Scientist: How does a nanobody grip a surface where aromatic and aliphatic side chains lie beside acidic groups and a proline-rich tail? That is the problem posed by this VOC family protein from Micromonospora globbae.

The target sequence is: MTVSNGVTWFEIGTERPDEAQRFYGDVFGWRFTEEGGGGATYRTTEAADGGIGGAIRGTDGAASTYAIFYVQVTDVEETCRRVEAAGGAVVVPAKTNPNGLTSAHLRDPAGNRFGVFTPPPAPGA

The starting nanobody is: EVQLVESGGGLVQTGDSLRLSCAASGSTSGIDFMAWFRQAPGKQRELVARVDSDGVPNYADFAKVRFTISRDTAKQTVYLQMSSLRPEDTAVYYCAVFKGMMMYWGQGTQVTVSS

Modelled complex:
């Protein structure tokens, strides 16, 4: 069974990913691995012992900075519908990456941004 | 960080069996599923089988009859029992785990099936 509605990841969006990496490394001792090819700015960390892992994502120039958690859910599109019905909003619509993971960014009614995702689906599911 | 070490590959004859093993170590709490992939020369990496945290297996169509995946949760180890091997099964076999929002990979173990 997968974790349902648990917080399992975080993401820090920033235009200055090198500075962010140094900051979290200096303050908390977090170590990062760069993911993807040249120009890619997704860097992952286990953070600290027993904690939730996460990433720093480099954003484009005018993009807002953020520090969000991700909730692992069973259905991202249904979660987006429930968020909207409860007075929230969809910031980045559901998107499925090449490995089959689906994710979205949402906002609660007060405007706090957060993410949701589902893991890659099983074959024949 | 999750570290994966594969073993059990080698050179075998058509019709032989092999058992691959992969041990996960390091930050292994929160692993959602463990999996085997393979990559033949000149081809894309493809899923062979995966097993979730409840021990439920799922197979690619080509693997359903001849291969069995299993997981030993106490040892954080995944196995691939391969039977009735054919030259088409020749590939590098990679262990993988999904944890958080990331897939982690082993370095691979070569399986070569001669005629």
């Amino acid at each position: 069974m997968t974790v349902s509605n648990g917080v399992t990841w975080f993401e820090i969006g920033t235009e200055r990913p090198d500075e962010a990496q140094r900051f979290y490394g200096d303050v908390f001792g977090w170590r990062f691995t760069e993911e993807g090819g040249g120009g890619a700015t997704y860097r992952t960390t286990e953070a600290a012992d027993g904690g939730i892992g996460g990433a720093i994502r480099g954003t484009d120039g005018a993009a807002s900075t953020y520090a969000i958690f991700y909730v692992q859910v069973t259905d991202v599109e249904e979660t987006c519908r429930r968020v909207e019905a409860a007075g929230g909003a969809v910031v980045v619509p559901a998107k499925t990456n090449p490995n089959g993971l689906t994710s979205a960014h949402l906002r609660d009614p007060a405007g706090n941004r957060f993410g949701v995702f589902t893991p890659p689906p099983a074959p024949g599911a | 960080e999750v570290q994966l070490v594969e073993s059990g590959g080698g050179l075998v004859q058509t019709g032989d069996s092999l058992r691959l093993s992969c041990a996960a170590s390091g930050s292994t709490s929160g692993i959602d599923f463990m999996a085997w992939f393979r990559q033949a020369p000149g081809k894309q990496r493809e899923l062979v089988a995966r097993v979730d945290s409840d021990g439920v297996p799922n197979y690619a169509d080509f693997a359903k009859v001849r291969f069995t995946i299993s997981r030993d949760t106490a040892k954080q180890t995944v196995y691939l029992q391969m039977s009735s091997l054919r030259p088409e099964d020749t590939a590098v076999y990679y262990c993988a785990v999904f944890k958080g929002m990331m897939m982690y990979w082993g370095q691979g173990t070569q399986v070569t099936v001669s005629s």

Colleague: Every structure and outcome here is computed, so anything said about binding is a prediction rather than a measurement. Numbering runs sequentially along each chain, without an antibody scheme.

Scientist: The first step is F98V/K99W/M101L/M102K, all in CDR3. How does it fare?

Colleague: It is a large predicted loss. In the starting design, the binder's F98 rests on target L101, P119 and P120, and its K99 forms a salt bridge with target E46. Its two methionines flank target W9, with M101 also reaching Y70, L101 and F117, and M102 reaching E35 and T44. The variant has no reliable pose, and no one mutation can be blamed.

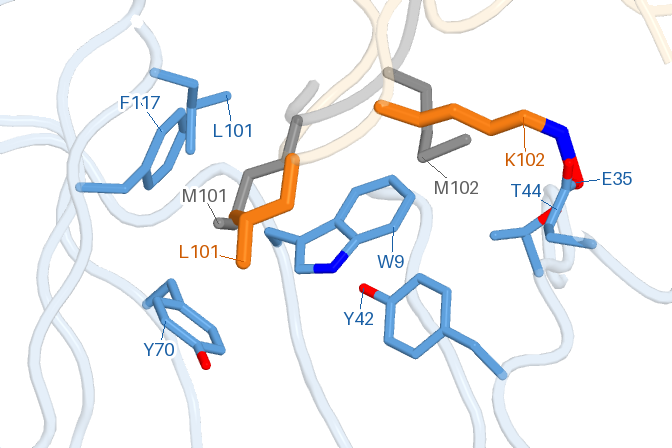
M101L and M102K are shown near target W9, Y70 and F117, with old side chains gray, new ones orange and target residues blue. Each close-up shows one of several predicted models, with close polar atoms joined by dashes; a bond that most other predictions lack is treated as absent in the text.

Scientist: What about K99G alone?

Colleague: That underperforms in silico. Glycine gives up the salt bridge to target E46 and makes no lasting contact. The charge pair probably helps, though glycine may also loosen the loop.

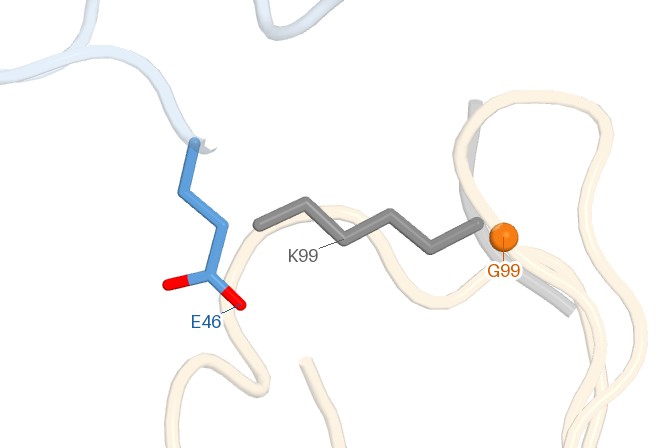
K99G is shown beside target E46.

Scientist: And S53Y, in CDR2?

Colleague: The prediction is essentially unchanged. Serine has no stable contact, while tyrosine lies against target M1 and T2. Meanwhile, the binder's E1 loses a backbone hydrogen bond to target E46 and sits near its like charge. The effects may cancel, and the starting design remains the current lead.

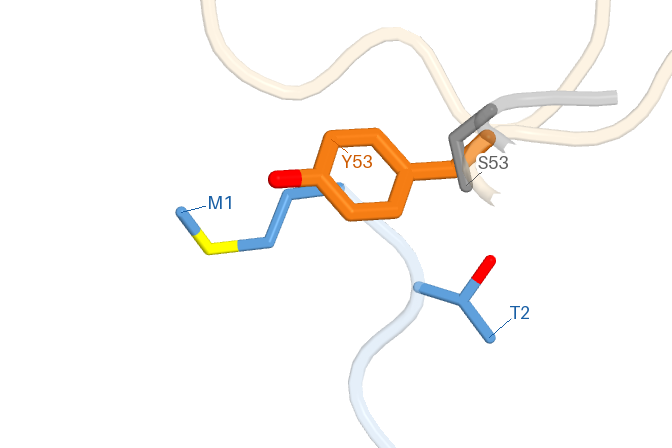
S53Y is shown with target M1 and T2.

Scientist: What does R50T do in the same loop?

Colleague: It brings a large predicted loss. Arginine hydrogen-bonds to the backbone of target P120 and P121 and lies along A122 and P123. With threonine, the complex cannot be placed confidently. Prolines offer backbone carbonyls but no amide hydrogens, so a long hydrogen-bond donor suits this tail, and threonine is probably too short.

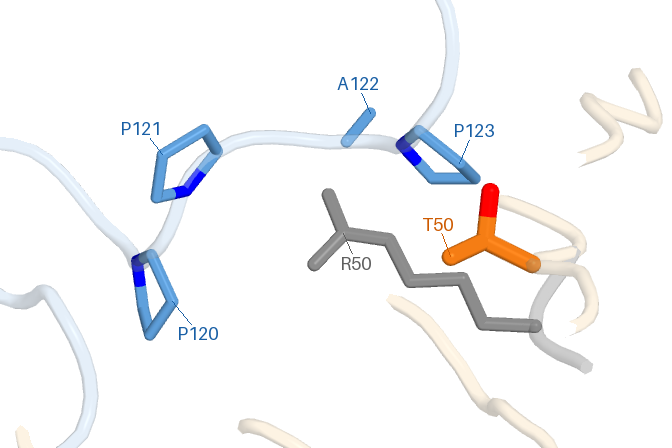
R50T is shown along target P120 through P123.

Scientist: Next comes D32N/D54N/P57A/G100R, spanning all three CDRs.

Colleague: It underperforms badly in silico. The binder's D32 hydrogen-bonds to target Q72, whereas asparagine only grazes Q72 and P119. Position 54 trades a faint touch on target M1 for one on T2, and 57 stays out of contact. R100 leans on target W9, which glycine only brushes. The lost hydrogen bond is one suspect, and crowding by arginine is another.

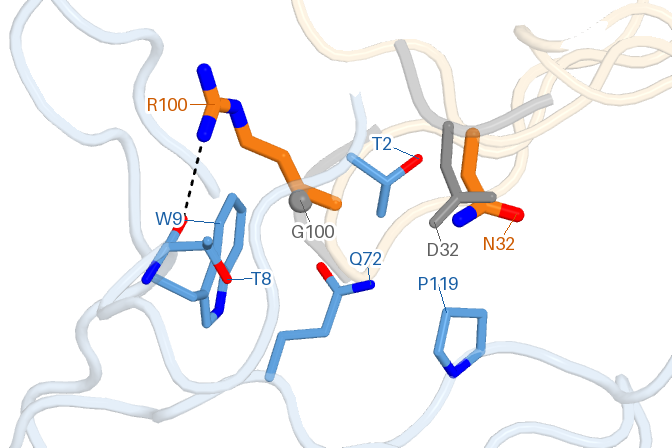
G100R and D32N are shown with target T8, W9, Q72 and P119.

Scientist: How about N58D/F98N/G100F/M101D?

Colleague: The predicted loss is large, with no dependable pose. The original N58, in CDR2, contacts target A122 and P123. In CDR3, two hydrophobic side chains turn polar and a ring replaces glycine. Burying aspartate among the target's aromatics should be costly, but this step cannot isolate that cost.

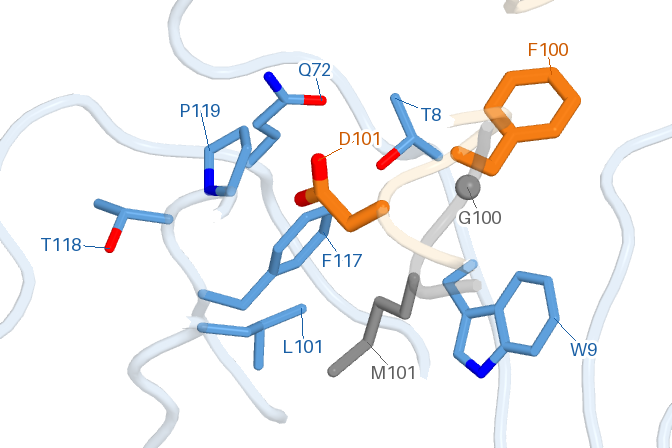
M101D and G100F, laid onto the earlier design's pose, are shown near target W9, L101 and F117.

Scientist: And N58S on its own?

Colleague: This gives a predicted gain and becomes the current lead. Asparagine contacts target A122 and P123, while serine keeps only P123. A smaller polar group may let the tail settle more comfortably, though the contacts alone do not explain the improvement.

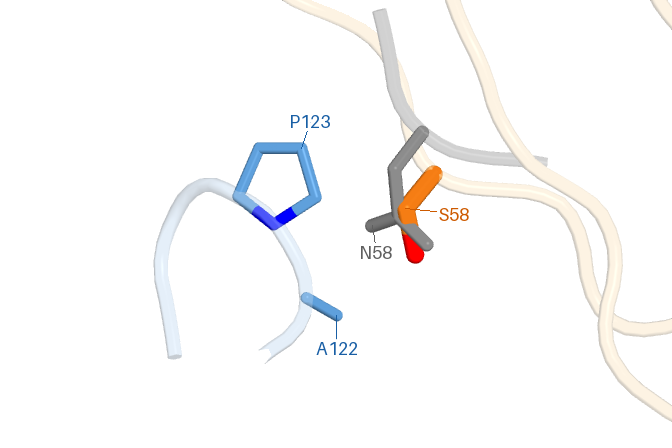
N58S is shown beside target A122 and P123.

Scientist: From that lead, what happens with D54V/Y59M/F98Y/G100V?

Colleague: It falls to a large predicted loss. In the current lead, D54 in CDR2 rests on target M1 and hydrogen-bonds to its backbone, and valine does neither. Position 59 still skims target P123. Y98 keeps target L101, P119 and P120 but misses F117, which F98 reaches in this lead. V100 presses on target T8 and W9, and binder M103 gains target N99, yet the bond from binder D32 to target Q72 disappears. The added packing may not repay the lost hydrogen bonds.

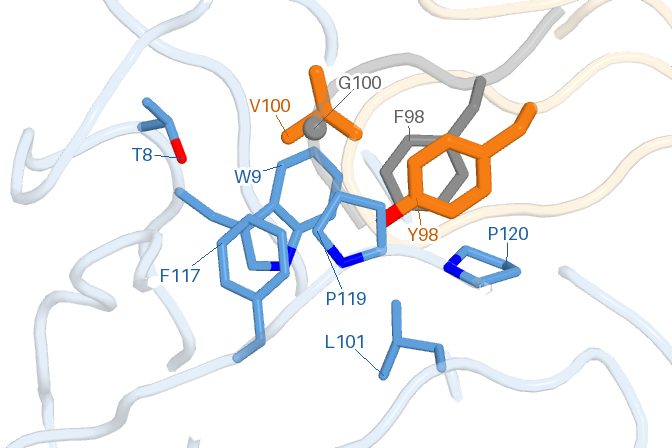
F98Y and G100V are shown with target T8, W9, L101, F117, P119 and P120.

Scientist: What of D32N/F33V/F98L/G100R?

Colleague: That heavily underperforms in silico, and its pose is uncertain. It alters the partner of target Q72, adds bulk at 100 and removes two rings from target P120, including that of F33 in CDR1. Aromatic faces pack well on proline, so losing both plausibly contributes.

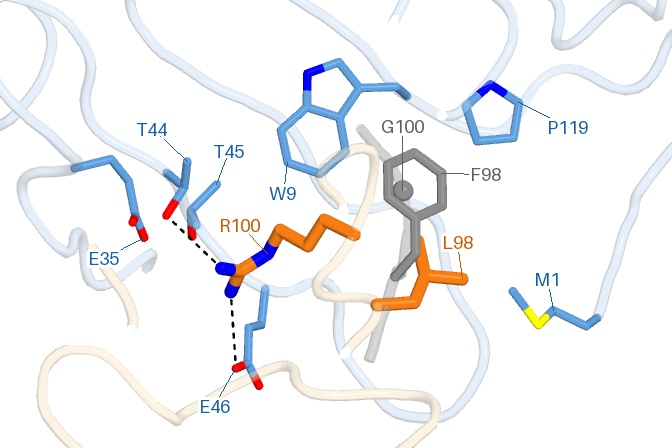
G100R and F98L are shown with target residues including W9, E35, E46 and P119.

Scientist: Then S27I/R50S/D54S/S58Y, in CDR1 and CDR2?

Colleague: The result is a predicted loss. I27 abandons serine's hydrogen bond to target E46, and S54 exchanges the hold on M1 for a light touch on T2. S50 bonds to the backbone of target P123 in place of P120 and P121, while Y58 moves on to G124. The pose shifts, bringing binder V2, T28 and D32 against target E46, G50 and P119, respectively. Binder E1 loses its bond to E46, and F98 leaves target F117. So a pose survives without R50, but apparently a poorer one.

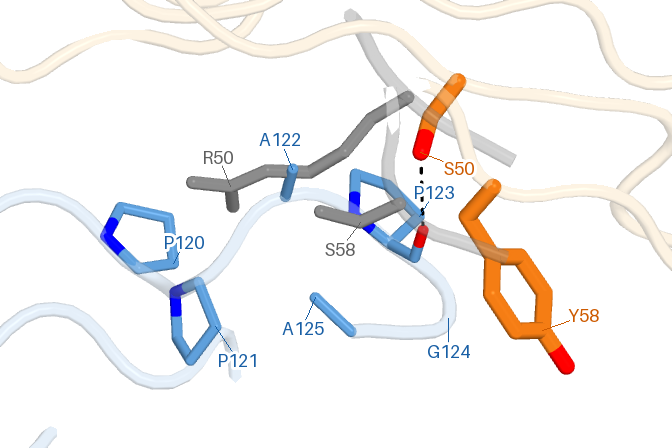
R50S and S58Y are shown along target P120 through A125.

Scientist: How does S27R/S58W/M101L/M103W compare?

Colleague: It suffers a large predicted loss and yields no trustworthy pose. Bulky residues replace the serines beside target E46 and P123, and the methionine that skims N99 and P120. Branched leucine also replaces flexible methionine at target W9, Y70 and F117. Poor fit at any of these places could be responsible.

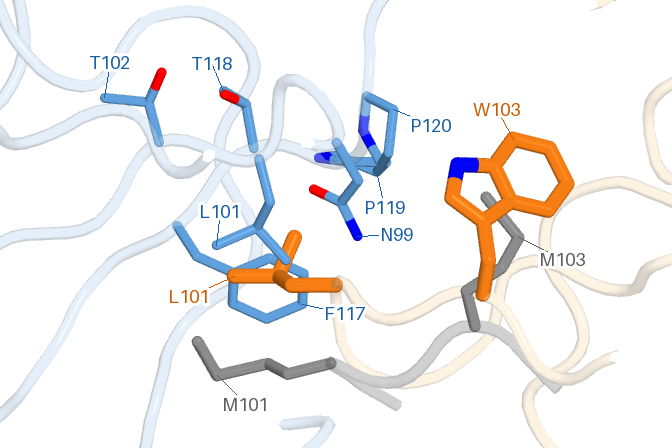
M101L and M103W, laid onto the earlier design's pose, are shown near target N99, L101, F117 and P120.

Scientist: What about just S58V?

Colleague: Even alone, it is a large predicted loss. Valine contacts target A122 instead of P123. Binder R50 loses P123 and its bond to the P121 backbone, and binder F33 comes off P120. My inference is that the branched, nonpolar side chain displaces the tail and disrupts its neighbors' contacts.

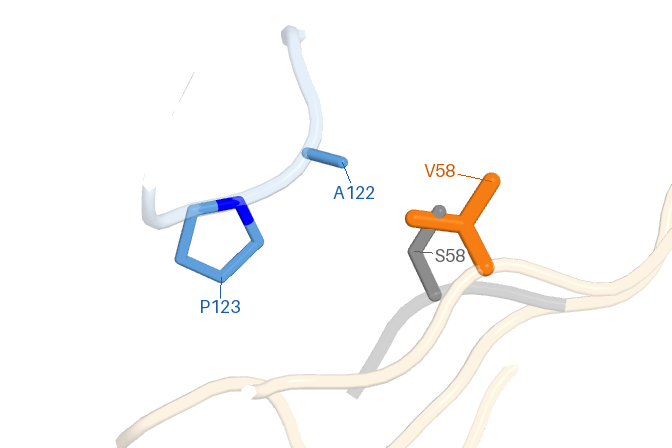
S58V is shown with target A122 and P123.

Scientist: And D32N/D54H/Y59L/M102L?

Colleague: It underperforms the current lead in silico. N32 again lacks the bond to target Q72, H54 lets go of M1, and L59 still brushes P123. L102 retains target W9, E35 and T44 and adds Y42. Binder E1 and S27 also lose their bonds to target E46, so weaker polar anchoring seems a likelier cause than the packing at 102.

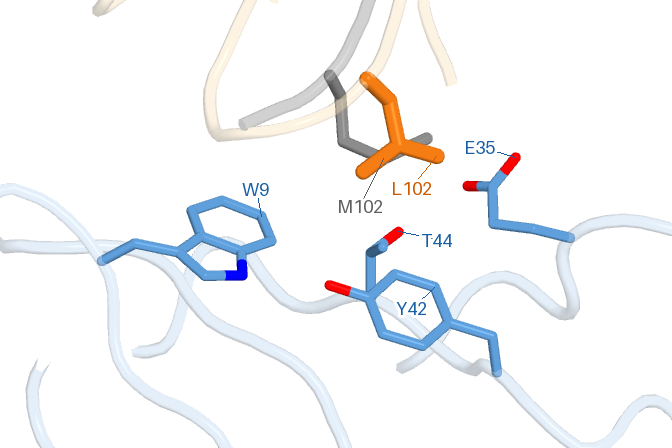
M102L is shown with target W9, E35, Y42 and T44.

Scientist: Where does S27R/R50E/S58N/F98E land?

Colleague: At a large predicted loss, with no settled pose. Glutamate at 50 cannot donate hydrogen bonds to the tail's carbonyls, and at 98 it replaces a ring on a hydrophobic patch with a charge. Both look unfavorable, though their effects are mixed with those at 27 and 58.

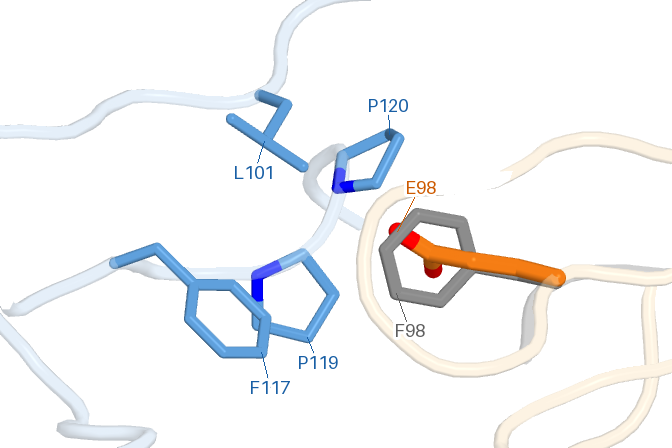
F98E, laid onto the earlier design's pose, is shown with target L101, F117, P119 and P120.

Scientist: What does F98L do by itself?

Colleague: It underperforms by a wide margin in silico. Phenylalanine spans target L101, F117, P119 and P120, while leucine reaches only P119. Being hydrophobic seems insufficient here, probably because the patch needs a broad, flat side chain.

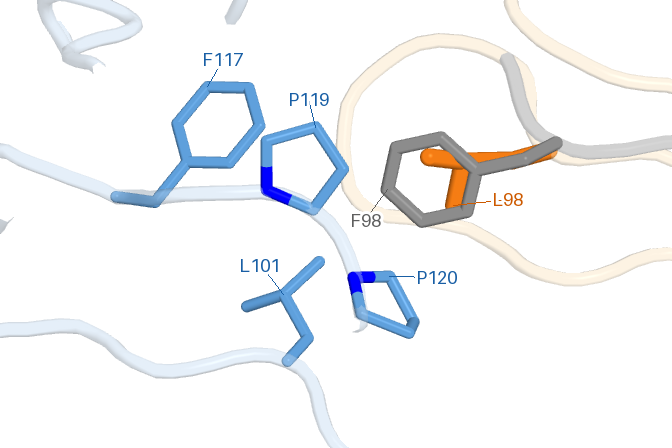
F98L is shown against target L101, F117, P119 and P120.

Scientist: Next is S53R/Y59L/M103Y/Y104K, in CDR2 and CDR3.

Colleague: This outperforms in silico and is carried forward as the current lead. Y103 packs against target N99 and P120, which methionine only skims. R53 and K104 replace residues with no stable contact, R53 brushing target V3 and K104 approaching E35, T44 and E46. L59 still grazes target P123. Binder D54 loses packing on target M1, and F98 on F117. A ring on proline and a positive charge near acids may both help, but neither is tested alone.

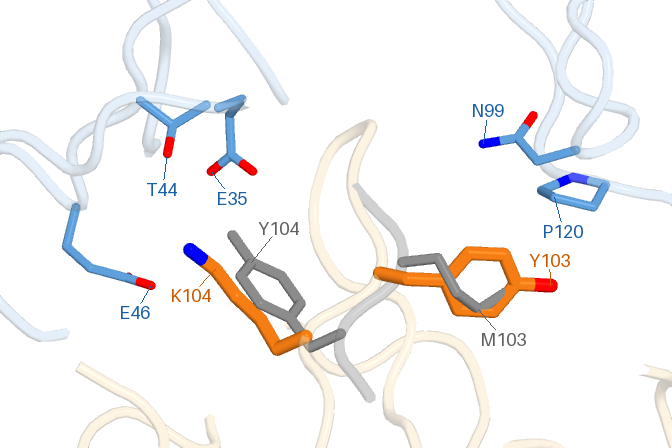
M103Y and Y104K are shown with target E35, T44, E46, N99 and P120.

Scientist: On that background, how is D32Q/F33M/R50Y/L59I?

Colleague: The predicted loss is large, and no confident placement emerges. Binder F33 and L59 touch the tail only lightly in this lead, whereas D32 bonds to target Q72 and R50 to the tail's backbone. Removing arginine is a reasonable suspect given R50T, although the others may contribute.

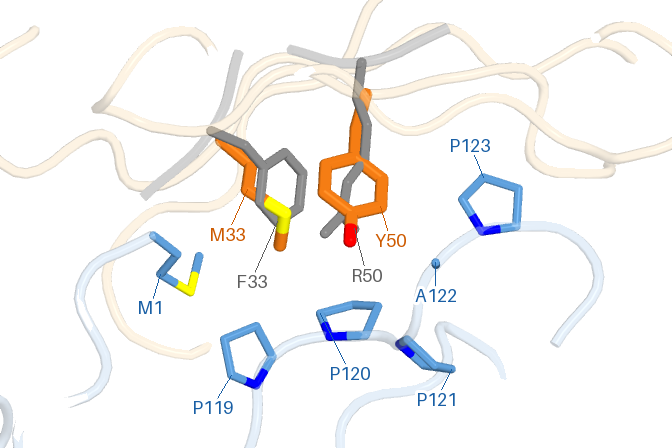
R50Y and F33M are shown near target P119 through P123.

Scientist: And S27D/D32E/F98W/M102I?

Colleague: That earns a predicted gain and becomes the current lead. E32 keeps the bond to target Q72 and adds packing on P119. W98 covers target L101, P119 and P120, as phenylalanine does. I102 keeps target W9 and T44 but releases E35 and Y42. Where S27 only brushes target E46 and G50, D27 bonds to the G50 backbone and rests on D49, despite the like charges of D49 and E46.

Elsewhere, binder K104 forms a salt bridge with target E46, E1 packs against E46 and makes a backbone hydrogen bond with D49, and Y103 leaves target N99. The lysines may offset the added acid, but the credit belongs to the whole set.

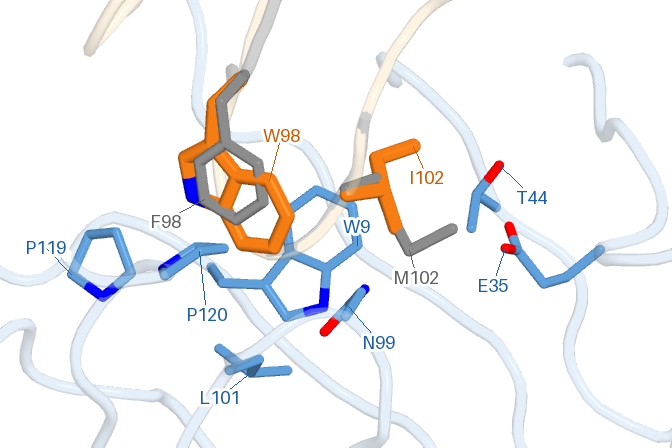
F98W and M102I are shown with target W9, T44, L101, P119 and P120.

Scientist: Which design is best overall?

Colleague: This one, which far outperforms the start in silico and has a confidently predicted interface. It carries S27D/D32E/S53R/N58S/Y59L/F98W/M102I/M103Y/Y104K.

Its sequence is: EVQLVESGGGLVQTGDSLRLSCAASGDTSGIEFMAWFRQAPGKQRELVARVDRDGVPSLADFAKVRFTISRDTAKQTVYLQMSSLRPEDTAVYYCAVWKGMIYKWGQGTQVTVSS

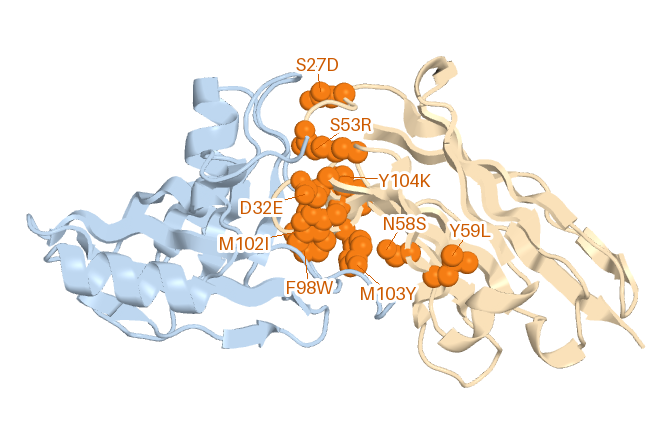
The final complex is shown with the target pale blue, the binder pale orange and side chains that differ from the start as orange spheres.

Scientist: So what does this target want from a binder?

Colleague: The predictions favor holding its proline-rich tail with arginine at binder position 50, a small serine at 58 and a broad ring at 98, either phenylalanine or tryptophan. They also favor lysine at 99, facing target E46.

With less direct evidence, they favor rings at binder 33 and 103 against target P120, and methionine at 101 with a hydrophobic residue at 102 around target W9. The same goes for acids at binder 32 and 54, bonding to target Q72 and M1, and another lysine at 104 near target E46.

They disfavor threonine at binder 50, valine at 58, leucine at 98 and glycine at 99. Replacing binder G100 or M101, or putting asparagine at 32, appears only in losing combinations, so the predictions favor avoiding those changes more tentatively.